# Antibody Fv design against a DUF2007 protein

The target is a bacterial DUF2007 domain-containing protein, or possibly one domain of it.

Target sequence: MAFSLFRVKYVPVYTAFDVNRAWIVQEKLLCNGIKASIEVESCTQADLCASKASYSVCVPGNKANKAKELLDK

The site comprises a helix, the loop after it and the neighbouring strands. The binder is an antibody Fv.

Starting design: VH: QVQLVQSGAEVKKPGSSVKVSCKASGYTFSSLIIHWVRQAPGQGLEWIGYIVLKTGITEYNQKFKDKATITADESTNTAYMELSSLRSEDTAVYYCARRFPNLDYWGQGTLVTVSS VL: DIQMTQSPSTLSASVGDRVTITCSASSSVVLLHWYQQKPGKAPKLLIYTVSNLASGVPARFSGSGSGTEFTLTISSLQPDDFATYYCHQSQSTPQTFGQGTKVEVK

The predicted pose of the binder on its target:
């Protein structure tokens, strides 16, 4: 498949194993003018992952540095 | 704690518009996200959209995009929702709400009745 | 859109009964919440994120499930629990509610 589409991509800026932590971070970003989504990544290697899912808060790539600065405070 | 107080009930004719207000009061207002939810008589809940008071960022249920306009005035900590081109099926109680993970705050609801 | 379907639509129960309400989502969700609503009142949050008890909610309420199938359980129904219950997903726009389950006196 050719990698031909160029769009503003959402990139992860925060990852947690607790979805409520991800939710709190998403709301903080929204309140600071940064749209954010929560992406779920289930572990596909069950014998290695101890059945944990991870939750990433994702923002537009052009907002990633600003988002990371807000979250480091 | 946050308290949400909505404007009073409205009786409107078809084709007109109405603007419902939701004033937030309480502890900290700079981080408020206000959601709008409606409930037609005897029916369930429908999410309309939200606004971030500080930034004006909105998101809408596509069903209501041509019906509802959500705005805010950060200086008064008030969110507004204007409903346009009212029809009888727009008769409902309209709620504003602020959600935190472990608790929520809801306005008392605003009944909008659309009748001839 | 993620459709939320509750079962049953109406449930007749007596004080002391164990009550179970189910919610089925048309696709997988993790931000799944439960609300209680009494006539003339705004909804009240009971359970957030599947299984977490909201502030001030009695311990007889519990939530469980994953993927597309979720339950709200009232371990011993009290007089204050006769109400309508809604599941809600806040993960995907538009946010959506189930159609409601009315718990009424048998």

H: and L: mark heavy- and light-chain residues, numbered sequentially along each chain, and unprefixed residues belong to the target. Each candidate is built on and compared with the reference, the best design so far. All structures and outcomes here are computed, and none is confirmed by experiment.

## Heavy-chain loops and light-chain framework

The first mutation is R to D at position H:99 in CDR-H3, where arginine rests against W23. The candidate is predicted to underperform the starting design by a wide margin. No reliable pose emerges. Aspartate may be too short to cover the tryptophan, and its charge may be unwelcome near E27.

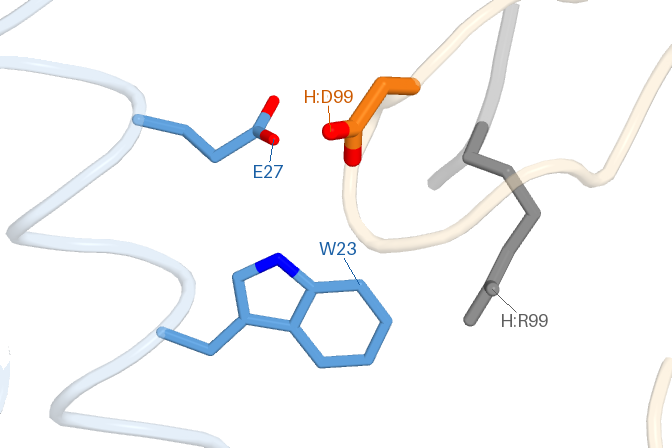
R to D at H:99 near W23 and E27, laid onto the earlier design's pose, with the old side chain gray, the new one orange and target residues blue. These views use one predicted model apiece and draw its polar contacts as dashes; the text goes by what most predictions agree on, which may be fewer bonds.

The next candidate combines I to D at position H:57 in CDR-H2 with Y to F at framework position L:48. The isoleucine lies against G33 and K35, and the tyrosine against N20. The pair is expected to strengthen binding and becomes the reference. H:D57 only grazes G33, while L:F48 stays on N20. H:E59 gains a salt bridge to K35, L:V30 reaches V19 and L:T49 reaches W23, although H:V52 leaves L30 and H:R99 leaves W23. A more acidic loop may suit K35, but neither mutation can be credited separately.

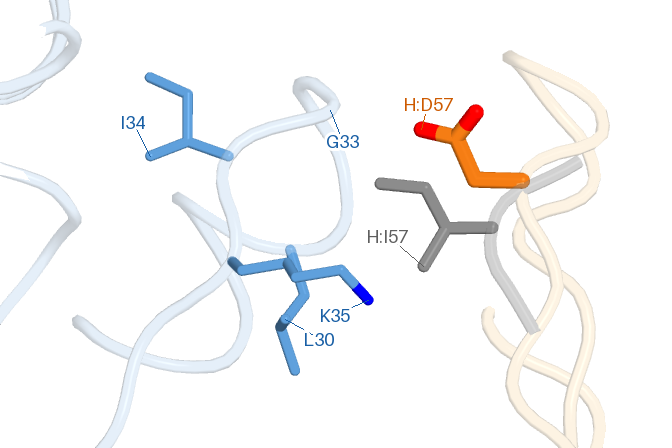
I to D at H:57, with L30, G33, I34 and K35.

## The light chain along the strands

V to L at position L:30 in CDR-L1 comes with F to S at position L:48. The valine nestles against V19, V40 and Y55, and the phenylalanine touches N20. The modelled result is a large loss relative to the reference. The complex has no dependable pose. Leucine could crowd its patch, or serine could leave a gap beside the helix.

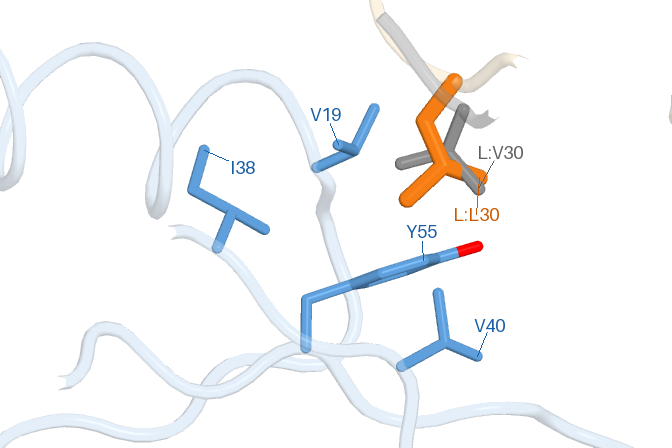
V to L at L:30, with V19, I38, V40 and Y55.

S to Y at position L:92 replaces a CDR-L3 serine that has no consistent contact. The mutation is predicted to be favorable for binding and is carried forward. Tyrosine brushes I38 and E39, while L:L31 loses a contact with I38. The longer side chain probably helps by reaching the strand, though such light contact explains the gain only partly.

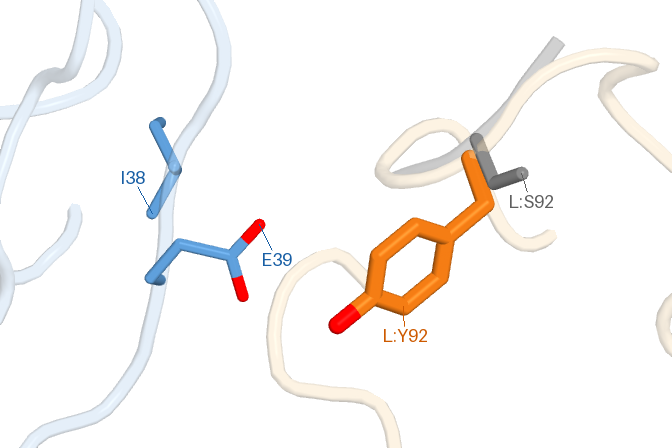
S to Y at L:92, with I38 and E39.

## The end of the helix

V to I at position H:52 enlarges a CDR-H2 residue that sits on C31. With it applied, predicted binding is reduced, and valine stays. Isoleucine touches L30 as well as C31, so the contacts alone do not explain the loss.

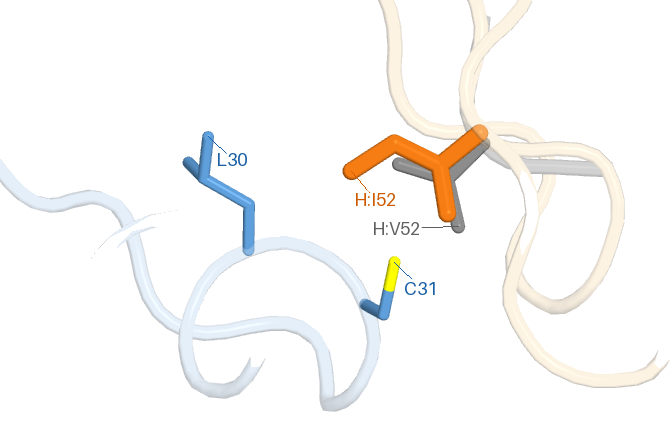
V to I at H:52, with L30 and C31.

## CDR-L1 and CDR-L3

V to I at position L:30 adds a carbon to the valine that meets V19, V40 and Y55. This candidate underperforms the reference in the prediction. Isoleucine keeps the same partners, but neighbouring L:L31 loses W23. Extra bulk may shift the loop, which would also fit the earlier candidate carrying leucine here.

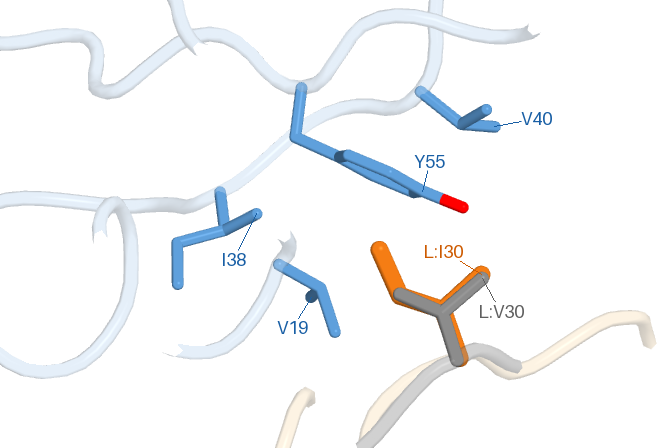
V to I at L:30, with V19, I38, V40 and Y55.

Q to L at position L:91 replaces a glutamine that hydrogen-bonds to the I38 backbone. It is expected to weaken binding and is not kept. Leucine lies against I38 but has no side-chain donor, and the missing bond is the likely cost. Elsewhere, H:I33 gains E27 and L:L31 gains V19, while L:T49 loses V19 and W23.

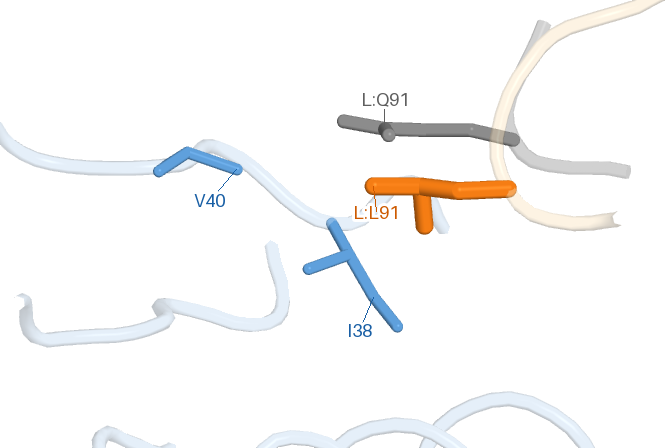
Q to L at L:91, with I38 and V40.

## Polar contacts on the helix

T to S at position L:49 trims a CDR-L2 threonine that touches V19, N20 and W23 and hydrogen-bonds to N20. The computed result is near parity, so the reference stands. Serine keeps only the hydrogen bond, and L:L31 picks up V19. The hydroxyl seems to matter more than the methyl group.

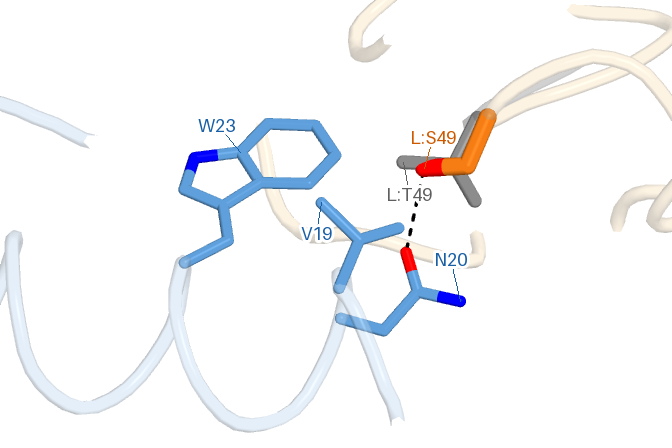
T to S at L:49, with V19, N20 and W23.

R to K at position H:98 changes the CDR-H3 residue that forms a salt bridge with E27. The mutation is predicted to be roughly neutral, and arginine stays. Lysine forms the same bridge, suggesting that either positive group serves.

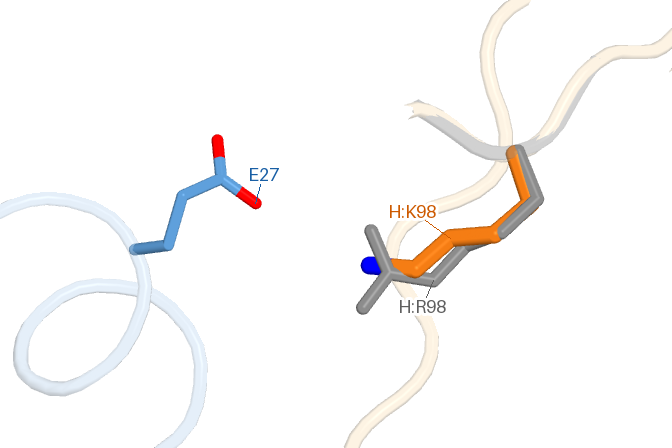
R to K at H:98, with E27.

## CDR-L3 and its neighbours

Y to N at position L:92 removes the ring that skims I38 and E39. Modelled binding is sharply reduced, and tyrosine is retained. Asparagine, like the original serine, makes no lasting contact. Both are probably too short, although the loss is larger than tyrosine's light contacts would suggest.

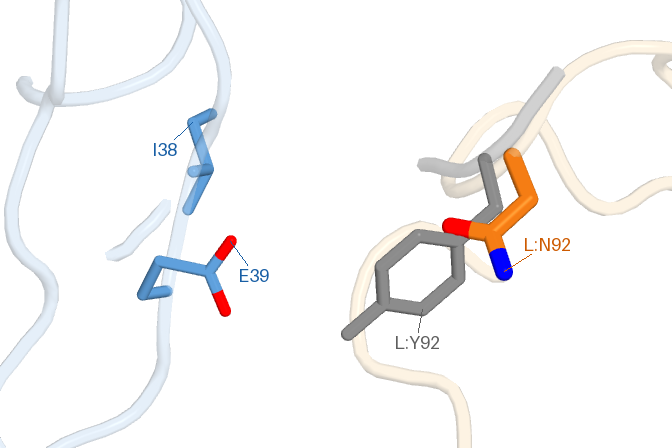
Y to N at L:92, with I38 and E39.

S to G at position L:90 removes a side chain that only just reaches W23. The candidate about matches the reference in predicted binding and is not adopted. Glycine has no stable contact, so the serine's touch appears to contribute little.

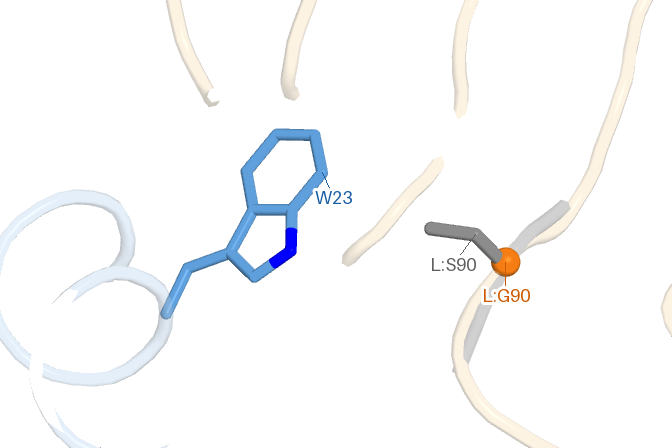
S to G at L:90, with W23.

H to F at position L:33 is paired with Q to V at position L:91. The histidine leans on W23, and the glutamine bonds to the I38 backbone. Together they are expected to weaken binding greatly. No convincing pose remains. Valine, like leucine, cannot make glutamine's hydrogen bond, but phenylalanine may also fit poorly beside W23, and the two effects cannot be separated.

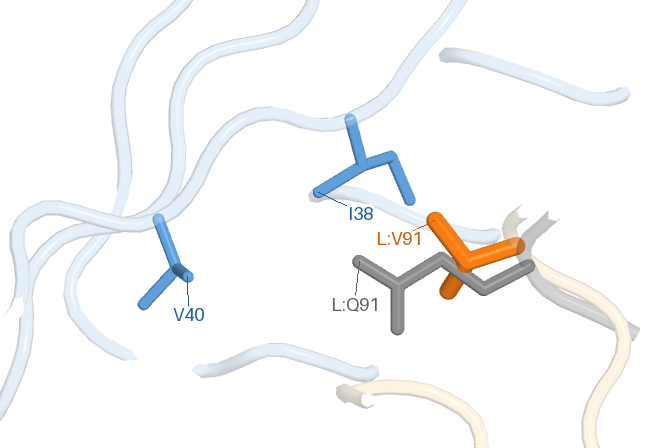
Q to V at L:91, with I38 and V40.

## The helix face around N20 and W23

L to R at position H:32 comes with T to E at position L:49. The leucine has no regular target contact, whereas the threonine touches V19, N20 and W23 and bonds to N20. The prediction is a large loss against the reference. The binding pose is uncertain. Glutamate replaces a small hydroxyl-bearing residue with a longer, negative one near D18, while arginine could disturb CDR-H1. Either might be responsible.

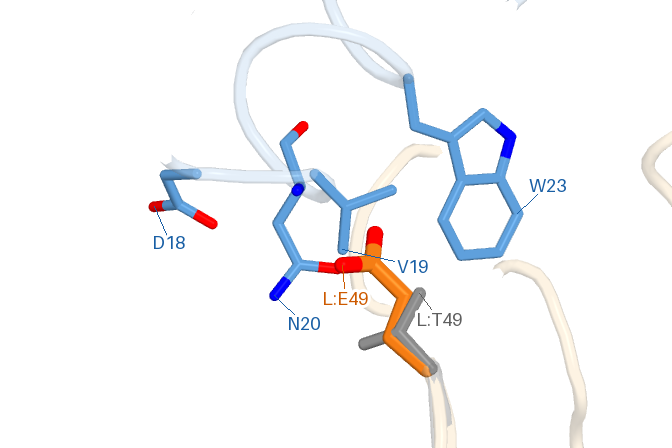
T to E at L:49, laid onto the earlier design's pose, with D18, V19, N20 and W23.

F to M at position L:48 exchanges the ring against N20 for a flexible chain. This is predicted to be highly unfavorable, so phenylalanine stays. Methionine contacts W23 instead, and the salt bridge between H:R98 and E27 disappears, although H:F100 gains E27 and L:L31 gains I38. An aromatic ring here may help position the helix across both chains.

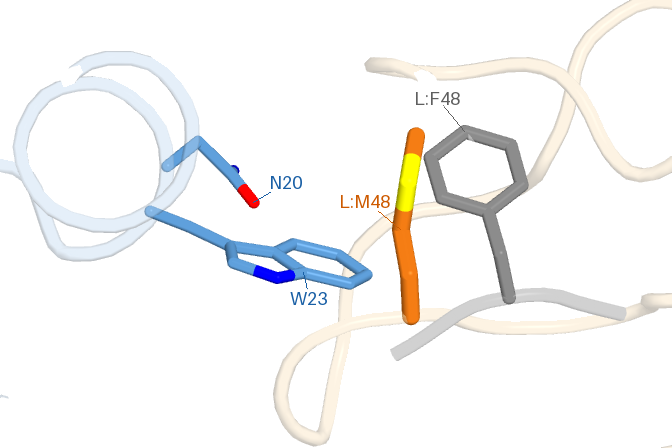
F to M at L:48, with N20 and W23.

P to L at position H:101 replaces a CDR-H3 proline that contacts W23. Predicted binding is enhanced, and the candidate becomes the reference. Leucine spreads over N20, W23 and I24. H:F100 also gains W23 and I24, and H:I33 gains E27. The larger nonpolar side chain, perhaps aided by a freer backbone, probably lets the loop cover more of the helix.

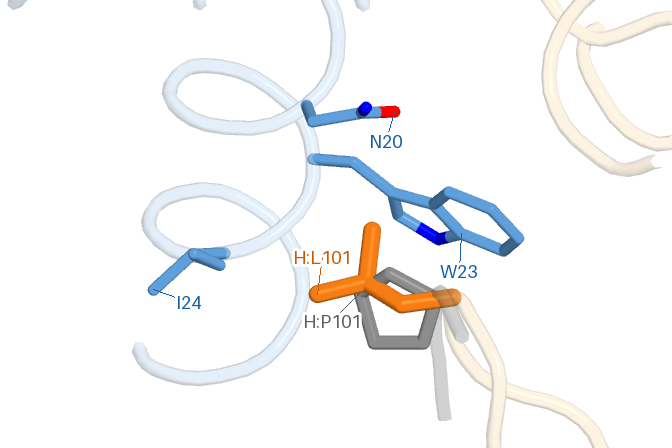
P to L at H:101, with N20, W23 and I24.

T to S at position L:49 is tried on this new reference, where threonine still touches V19, N20 and W23 and bonds to N20. The candidate again roughly matches the reference in the model, and threonine stays. As before, serine preserves the hydrogen bond and L:L31 gains V19, which may offset the lost packing.

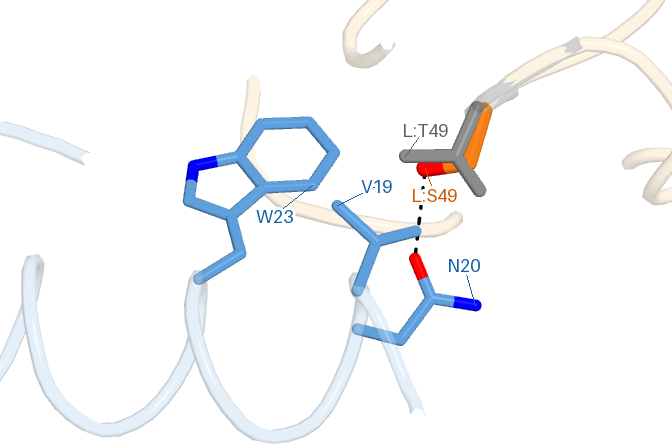
T to S at L:49 in the H:L101 background, with V19, N20 and W23.

## The whole interface

The best design carries I to D at H:57, P to L at H:101, Y to F at L:48 and S to Y at L:92. It is predicted to bind far better than the starting design, with a confidently modelled interface.

Final design: VH: QVQLVQSGAEVKKPGSSVKVSCKASGYTFSSLIIHWVRQAPGQGLEWIGYIVLKTGDTEYNQKFKDKATITADESTNTAYMELSSLRSEDTAVYYCARRFLNLDYWGQGTLVTVSS VL: DIQMTQSPSTLSASVGDRVTITCSASSSVVLLHWYQQKPGKAPKLLIFTVSNLASGVPARFSGSGSGTEFTLTISSLQPDDFATYYCHQSQYTPQTFGQGTKVEVK

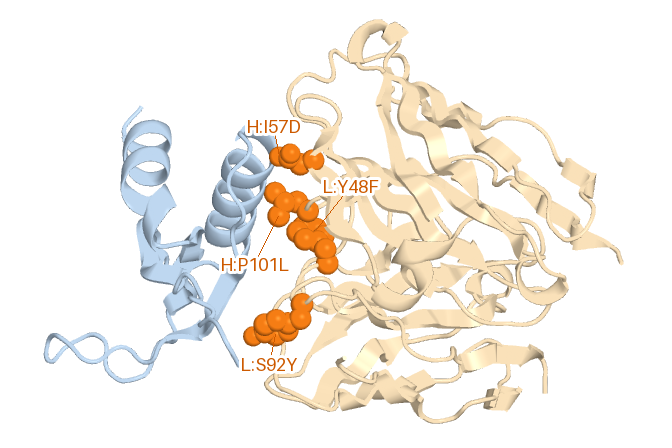
The whole final complex, with the target pale blue, the binder pale orange and side chains that differ from the start as orange spheres.

The predictions favor nonpolar cover along the helix. H:F100 and H:L101 cover W23 and I24, with L:L31 and L:H33 also meeting W23. H:S31, H:I33 and H:V52 gather around C31, and L:V30 fits against V19, V40 and Y55. Valine is preferred to isoleucine at both H:52 and L:30.

The favored polar partners are arginine or lysine at H:98 for E27, glutamate at H:59 for K35, threonine or serine at L:49 for N20, and glutamine at L:91 for the I38 backbone. Tyrosine at L:92, which hydrogen-bonds to E39 in the final model, is preferred to short polar residues. An aromatic ring is favored at L:48, even though it makes no consistent target contact in that model.

The predictions argue against aspartate at H:99, methionine at L:48, nonpolar replacements at L:91 and extra bulk at either valine. Serine at L:48, phenylalanine at L:33, glutamate at L:49 and arginine at H:32 are suspect too, but each is seen only alongside another mutation.